The target is a haloacid dehalogenase from Ktedonobacterales, and the binder is a nanobody. Its site brings together the target chain's two ends, a tyrosine-bearing loop and nearby helices.

Target sequence: MTIRAILLDIGGVILLFDQAQYERDAQHGPVIPDFKRYERLNEAFVHFVRQLRPYYQTATICNGGSREALNRKFRLNELVDLMVFDEEEGISKPDARIYQRTLLRLEVQAEEAIFVDDKECNVEAARQLGLHAIHFRDTEQAISSIQALLSLST

Starting nanobody: ELQLVESGGGLVQAGGSLTVSCAASGFTSGILRIGWSRQAPGKERELVAMIGFLGSARYADTVEGRFTISRDNAKNTLYLQMNSLKPEDTAMYYCVADVRRRTFLKLTDRDYWGQGTQVTVSG

Backbone model:
């Protein structure tokens, strides 16, 4: 097993939702429908991803995000080598084609890639294609799971 | 190019201990993992111990609990502490590094090997 690439969801992985601030604002102010205001960088996970960049290709596969907005607010273009967006591709997770297209652009095989996503359907779709898929439940668990796979890589 | 030079091998009695060292020099960027492989006469090479760039170590079943790999990043030096040595541990011990070079999006892999240091366990 030789890992060459790490493919990441953005929402629920690289960005976390600030539930506490959302609830505070919802109690004492006008209704706030724009959940993007409460997205915060997952600092521990981002720090880990930066450590991987010299050794692995890194990419994001994002449903529903804007390249321009995410790069302006969070500079995610500096975090990963490749950003893939469903709006730009015309296909979304869990459709196999978005994973396959990403792998092709990275010039890696499915078995050489780790995929991390907080939605189980997206994880299962990647697993069916042969990617090493990790269901993100929390930051520490995800980092430990990635490290375990990298320790087994030859 | 990366160069790996082993030292510290020798003759030791069964049950004894020995530390072998590997000095890495030259272009040391891109070492994904580094460790030790051994080859006894007439046998295939066996991976003994490896340590990755994140610091996690792996050991062959035949040495786990007896051998400890460590690295001194400041000195670019890798160590293998070998305890409770057995005659079966007699082998040429090679320092081996898996190096990954990044050129834009492309990653290329190459392994580098030292000349080896002989460990002989008598008894």
């Amino acid at each position: 097993m030789t890992i060459r690439a790490i493919l990441l969801d953005i929402g629920g992985v690289i960005l976390l939702f600030d539930q506490a601030q959302y609830e505070r604002d919802a109690q004492h102010g006008p209704v706030i429908p724009d959940f993007k205001r409460y997205e915060r960088l997952n600092e521990a996970f981002v720090h880990f991803v930066r450590q991987l960049r010299p050794y692995y290709q890194t990419a994001t596969i994002c449903n529903g995000g804007s390249r321009e907005a995410l790069n302006r607010k969070f500079r995610l273009n500096e975090l990963v080598d490749l950003m893939v967006f469903d709006e730009e591709e015309g296909i979304s997770k869990p459709d196999a084609r978005i994973y396959q297209r990403t792998l092709l652009r990275l010039e890696v095989q499915a078995e050489e890639a780790i995929f991390v996503d907080d939605k189980e359907c997206n994880v299962e779709a990647a697993r069916q294609l042969g990617l090493h898929a990790i269901h993100f439940r929390d930051t520490e668990q995800a980092i430990s799971s990635i490290q375990a796979l990298l320790s087994l890589s030859t | 190019e990366l160069q790996l030079v082993e030292s510290g091998g020798g003759l030791v009695q069964a049950g004894g201990s020995l530390t072998v060292s590997c000095a890495a020099s030259g272009f040391t960027s891109g070492i994904l993992r580094i460790g030790w492989s051994r080859q006894a006469p007439g046998k295939e090479r066996e991976l003994v111990a490896m340590i990755g760039f994140l610091g996690s170590a792996r050991y062959a079943d035949t040495v786990e609990g007896r051998f400890t790999i460590s690295r001194d990043n400041a000195k670019n030096t890798l160590y293998l502490q070998m305890n409770s040595l057995k005659p079966e541990d007699t082998a040429m011990y090679y320092c081996v590094a898996d190096v990954r070079r990044r050129t834009f999006l492309k990653l290329t892999d190459r392994d580098y090997w030292g000349q080896g240091t002989q460990v002989t366990v008598s008894g």

All structures and binding outcomes here are computed, not measured. Numbering is sequential along each chain, with no antibody scheme. Each round modifies the reference, meaning the best design so far.

Round 1 tries R33D+F53V. In CDR1, R33 hydrogen-bonds to the backbone of target S153 and T154, while F53 in CDR2 rests against target L52, Y55 and Y56. The predicted outcome is a loss of binding. The variant cannot be placed reliably, so either the charge reversal or the missing ring could be responsible.

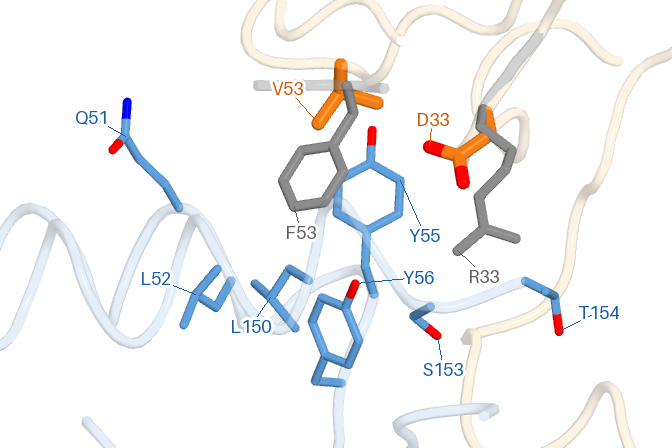
R33D+F53V laid onto the reference pose, with old side chains gray, new ones orange and target residues, including Y55, Y56 and T154, blue. Here and below, any dashes link polar atoms that lie close in one sampled model; only those that persist from model to model count as bonds in the text.

Round 2 pairs R33K+L107Y. R33 holds the target's tail, and L107 in CDR3 touches target Y56 and Q57 while its backbone bonds to target R4. With these changes, we see looser modelled binding. No dependable pose emerges to show which is at fault.

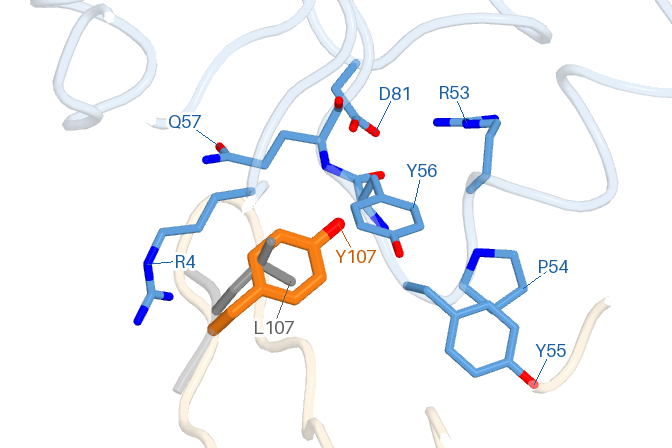
L107Y beside target R4, Y56 and Q57.

Round 3 makes I31M+D98T. I31 only grazes target Y55, and D98 has no stable partner on the target. The variant is predicted to bind less strongly. Its placement is uncertain, and the sparse original contacts do not explain the loss.

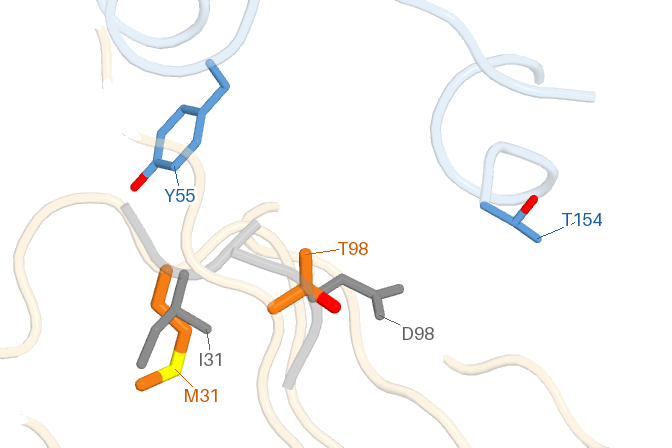
I31M+D98T with target Y55 and T154.

Round 4 brings F104G+D109Q to CDR3, where F104 makes no lasting target contact and D109 forms a salt bridge with target R4. The computed outcome is a gain in binding, and this becomes the reference. G104 stays off the target and Q109 merely brushes target R4, so the contacts offer no clear reason.

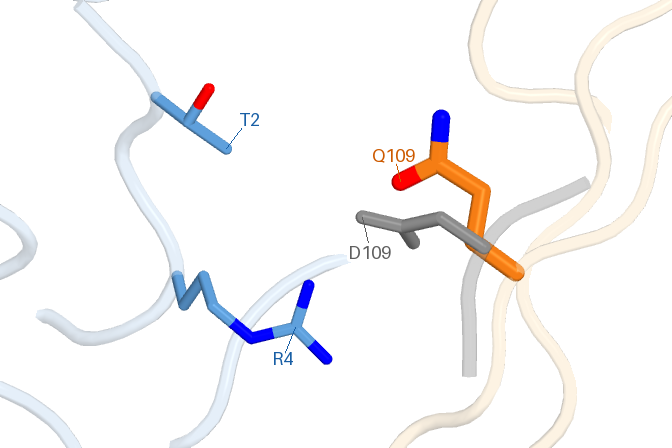
D109Q near target T2 and R4.

Round 5 tests R102K. In CDR3, R102 bonds to the backbone of target R53 and Y56 and pairs with target D81, close to the positive charge of target R53. Introducing lysine gives tighter predicted binding, and the change is kept.

K102 retains those interactions and also packs against target Y56, while the nanobody's L107 shifts its packing from target Y56 to R4. Lysine's slimmer tip may fit this spot better while supplying the same charge.

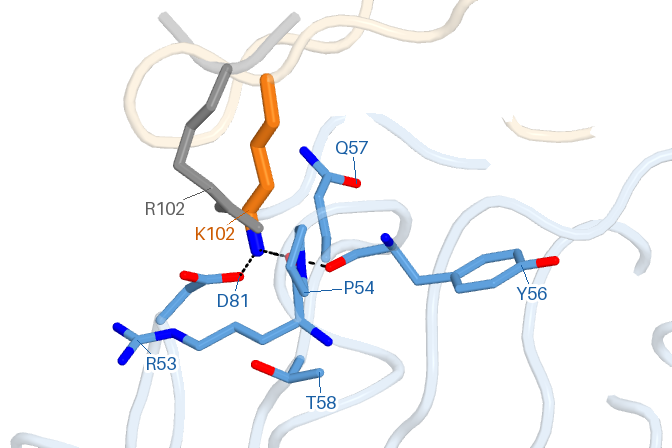
R102K among target R53, Y56 and D81.

Round 6 tries R33L, replacing an arginine that bonds to the backbone of target S153 and leans on target T154. The variant is expected to bind far less strongly. L33 hardly reaches target T154, and a new hydrogen bond from the nanobody's S56 to target S151 does not compensate. Leucine is probably too short to hold the tail, and its side chain cannot hydrogen-bond.

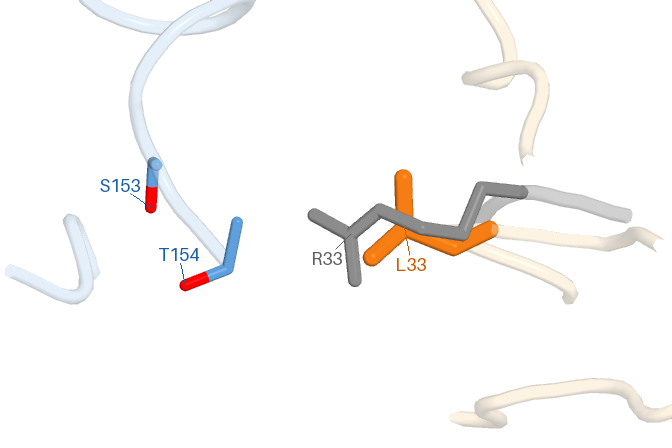
R33L beside target S153 and T154.

Round 7 combines R33G+Q109D. R33 holds target S153 and T154, and Q109 now lightly touches the latter. The predicted result is a large loss of binding, with no trustworthy pose. Removing the side chain at 33 is a plausible cause, though this pair alone cannot establish it.

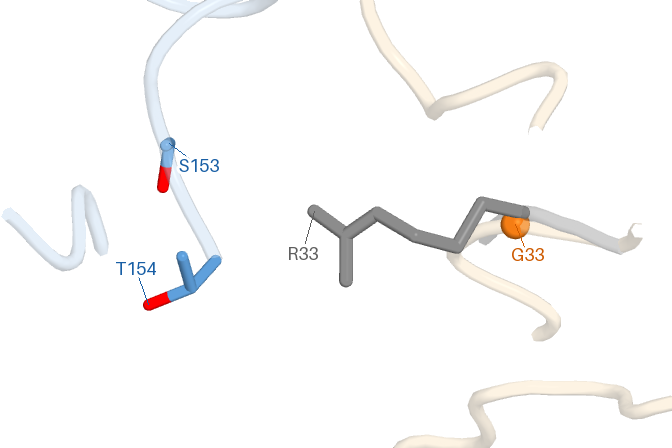
R33G laid onto the reference pose, near target S153 and T154.

Round 8 makes R33G alone, at the same contact with the target's tail. Here we see much looser modelled binding, again without a settled pose. Glycine is therefore enough to cause a large loss, perhaps because it leaves the tail unsupported and makes the nanobody's backbone more flexible.

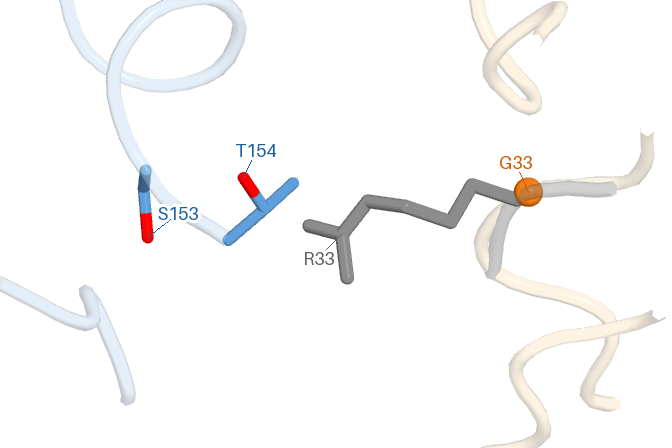
R33G with target S153 and T154.

Round 9 introduces D98K+Q109D. D98 has no regular target contact, and Q109 skims target T154. This variant is predicted to bind more strongly and becomes the reference.

K98 just reaches target T154, D109 grazes target R4, and the nanobody's F53 loses contact with target L52. A positive charge at 98 may suit the carboxylate that ends the target chain, and a negative one at 109 may suit target R4, but their contributions cannot be separated.

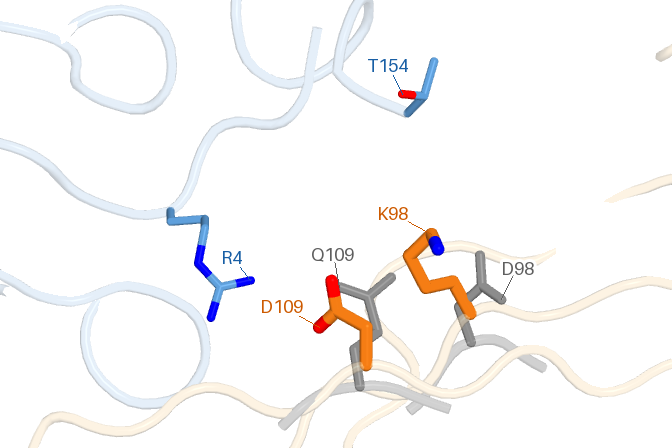
D98K+Q109D near target R4 and T154.

Round 10 tests L32V+L105I. L32 lies against target Y55 and Y56, while L105 touches target D81 and bonds through its backbone to target Q57. The computed outcome is a steep drop in binding.

V32 keeps only target Y55, and the nanobody's K102 also stops packing against target Y56. I105 keeps its backbone bond but trades target D81 for L106. Both new residues branch close to the backbone, which may spoil a close fit around the tyrosine loop.

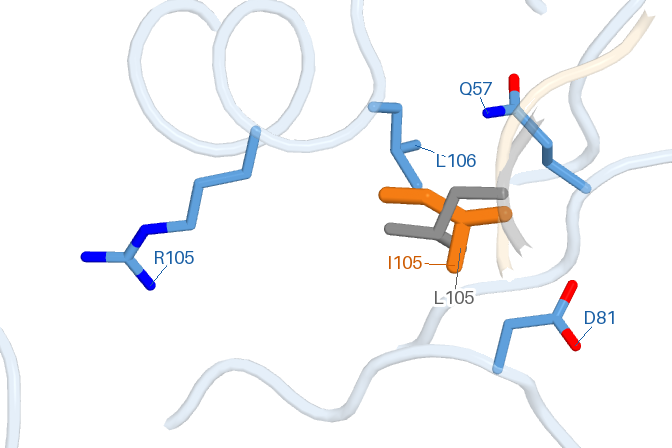
L105I among target Q57, D81, R105 and L106.

Round 11 makes R33W+S56I. R33 bonds to the backbone of target S153 and T154, and S56 in CDR2 scarcely meets target S151. With this pair, predicted binding tightens, and both changes carry forward.

W33 gives up the hydrogen bonds but rests on target T154, while I56 packs against target Q147 and S151. A broad ring may support the tail where leucine and glycine cannot, and isoleucine adds nonpolar surface against the target helix. Either change could account for the gain.

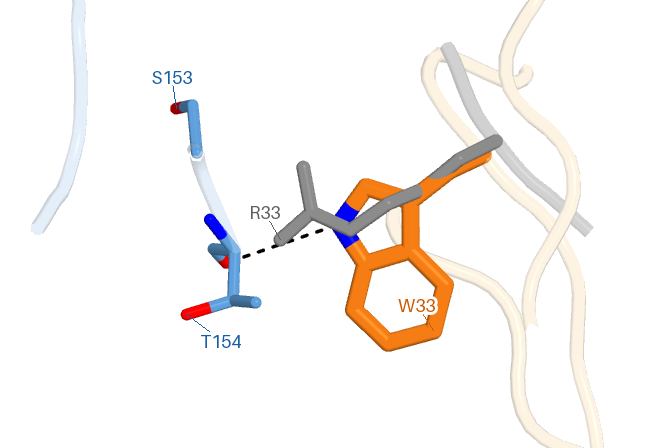
R33W beside target S153 and T154.

Round 12 tries R100Q+K102N. R100 bonds to the backbone of target I3 and Y55, and K102 links the tyrosine loop to target D81. The variant is expected to bind much more weakly, and its position is unresolved. The shorter, neutral amides probably struggle to reach those backbone groups, and asparagine cannot replace the salt bridge.

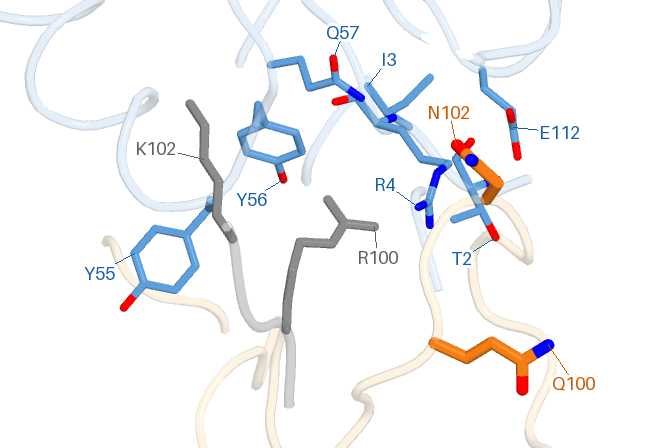
R100Q+K102N laid onto the reference pose, near target I3, R4, Y55 and Y56.

Round 13 tests L32F, where leucine nestles against target Y55 and Y56. The outcome is a large predicted loss of binding. F32 still touches both tyrosines, but the nanobody's W33 loses target T154, and its I56 loses target Q147 and S151. The bulkier ring seems to lever the nanobody away from the target's C-terminal end.

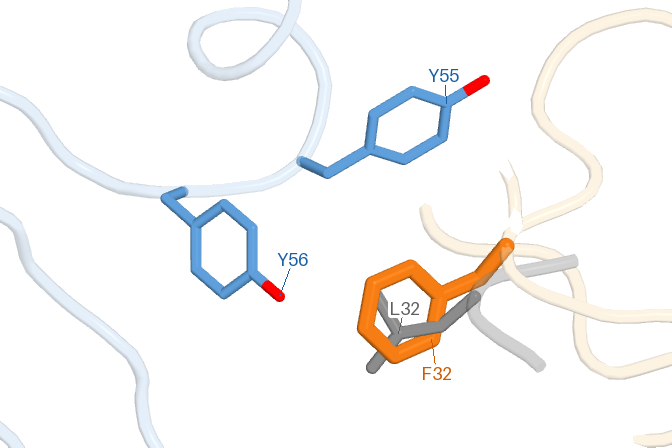
L32F against target Y55 and Y56.

Round 14 pairs I56Y+L107D. I56 contacts target Q147 and S151, while L107 lies against target R4 and Q57, with a backbone bond to the former. These changes give far looser computed binding.

Y56 keeps the same partners. D107 forms a salt bridge with target R4 but loses leucine's packing and backbone bond, and the nanobody's K102 now touches target Q57. An exposed charge pair may be poor compensation for that fit, although the tyrosine could also contribute to the loss.

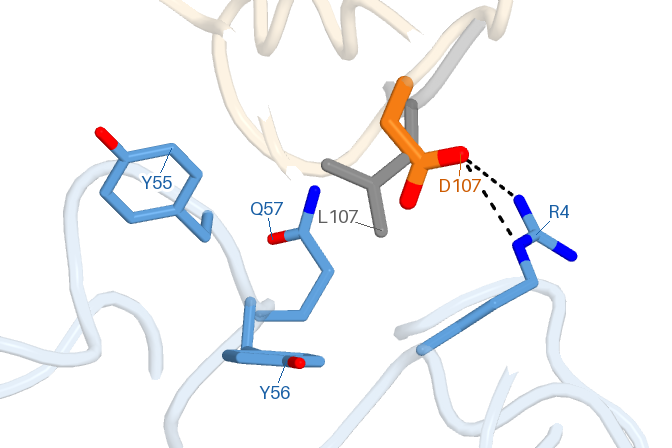
L107D near target R4, Y56 and Q57.

Round 15 combines K102V+L107Y. K102 engages the tyrosine loop and target D81, and L107 sits against target R4 and Q57. The variant is predicted to bind far less strongly.

V102 touches target P54 and Y55 but makes none of lysine's polar bonds, and Y107 retains only packing against target R4. The nanobody's L105 also leaves target D81, and its D109 loses the salt bridge it makes to target R4 in the reference. The pair likely unsettles much of CDR3.

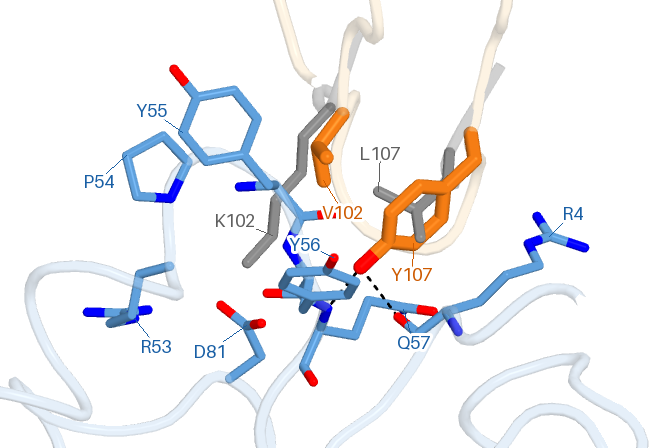
K102V+L107Y among target R4, P54, Y55, Q57 and D81.

The best design is the round 11 variant, R33W+S56I+D98K+R102K+F104G relative to the start. It has a confidently modelled interface and far stronger predicted binding than the starting nanobody.

Its sequence: ELQLVESGGGLVQAGGSLTVSCAASGFTSGILWIGWSRQAPGKERELVAMIGFLGIARYADTVEGRFTISRDNAKNTLYLQMNSLKPEDTAMYYCVAKVRRKTGLKLTDRDYWGQGTQVTVSG

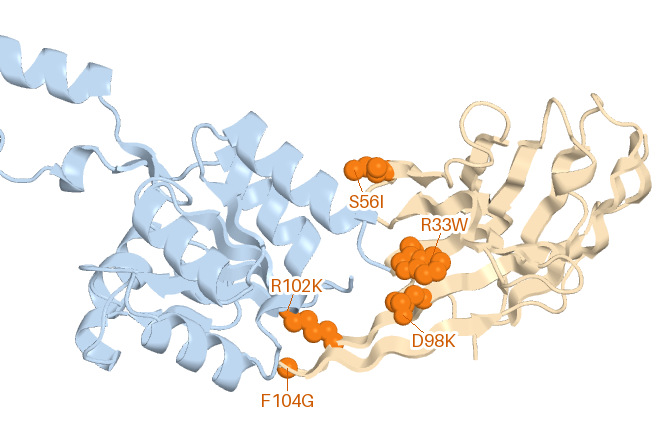
The final complex, with the target pale blue, the nanobody pale orange and side chains that differ from the start as orange spheres.

The predictions favor a binder that holds the target's tyrosine loop and both chain ends together. In CDR3, that means long, positive side chains at 100 and 102 that reach the target backbone, with lysine preferred over arginine at 102 beside target D81. Leucines at 105 and 107 add packing and backbone bonds, while lysine at 98 and aspartate at 109 face target T154 and R4, respectively. In the other loops, the favored arrangement puts leucine at 32 and phenylalanine at 53 against the tyrosines, a large residue such as tryptophan or arginine at 33 against the tail, and isoleucine at 56 against the helix.

The predictions argue against glycine or leucine at 33 and phenylalanine at 32. On the less direct evidence of paired changes, they also discourage short, neutral residues at 100 and 102, valine at 32 with isoleucine at 105, and aspartate or tyrosine at 107.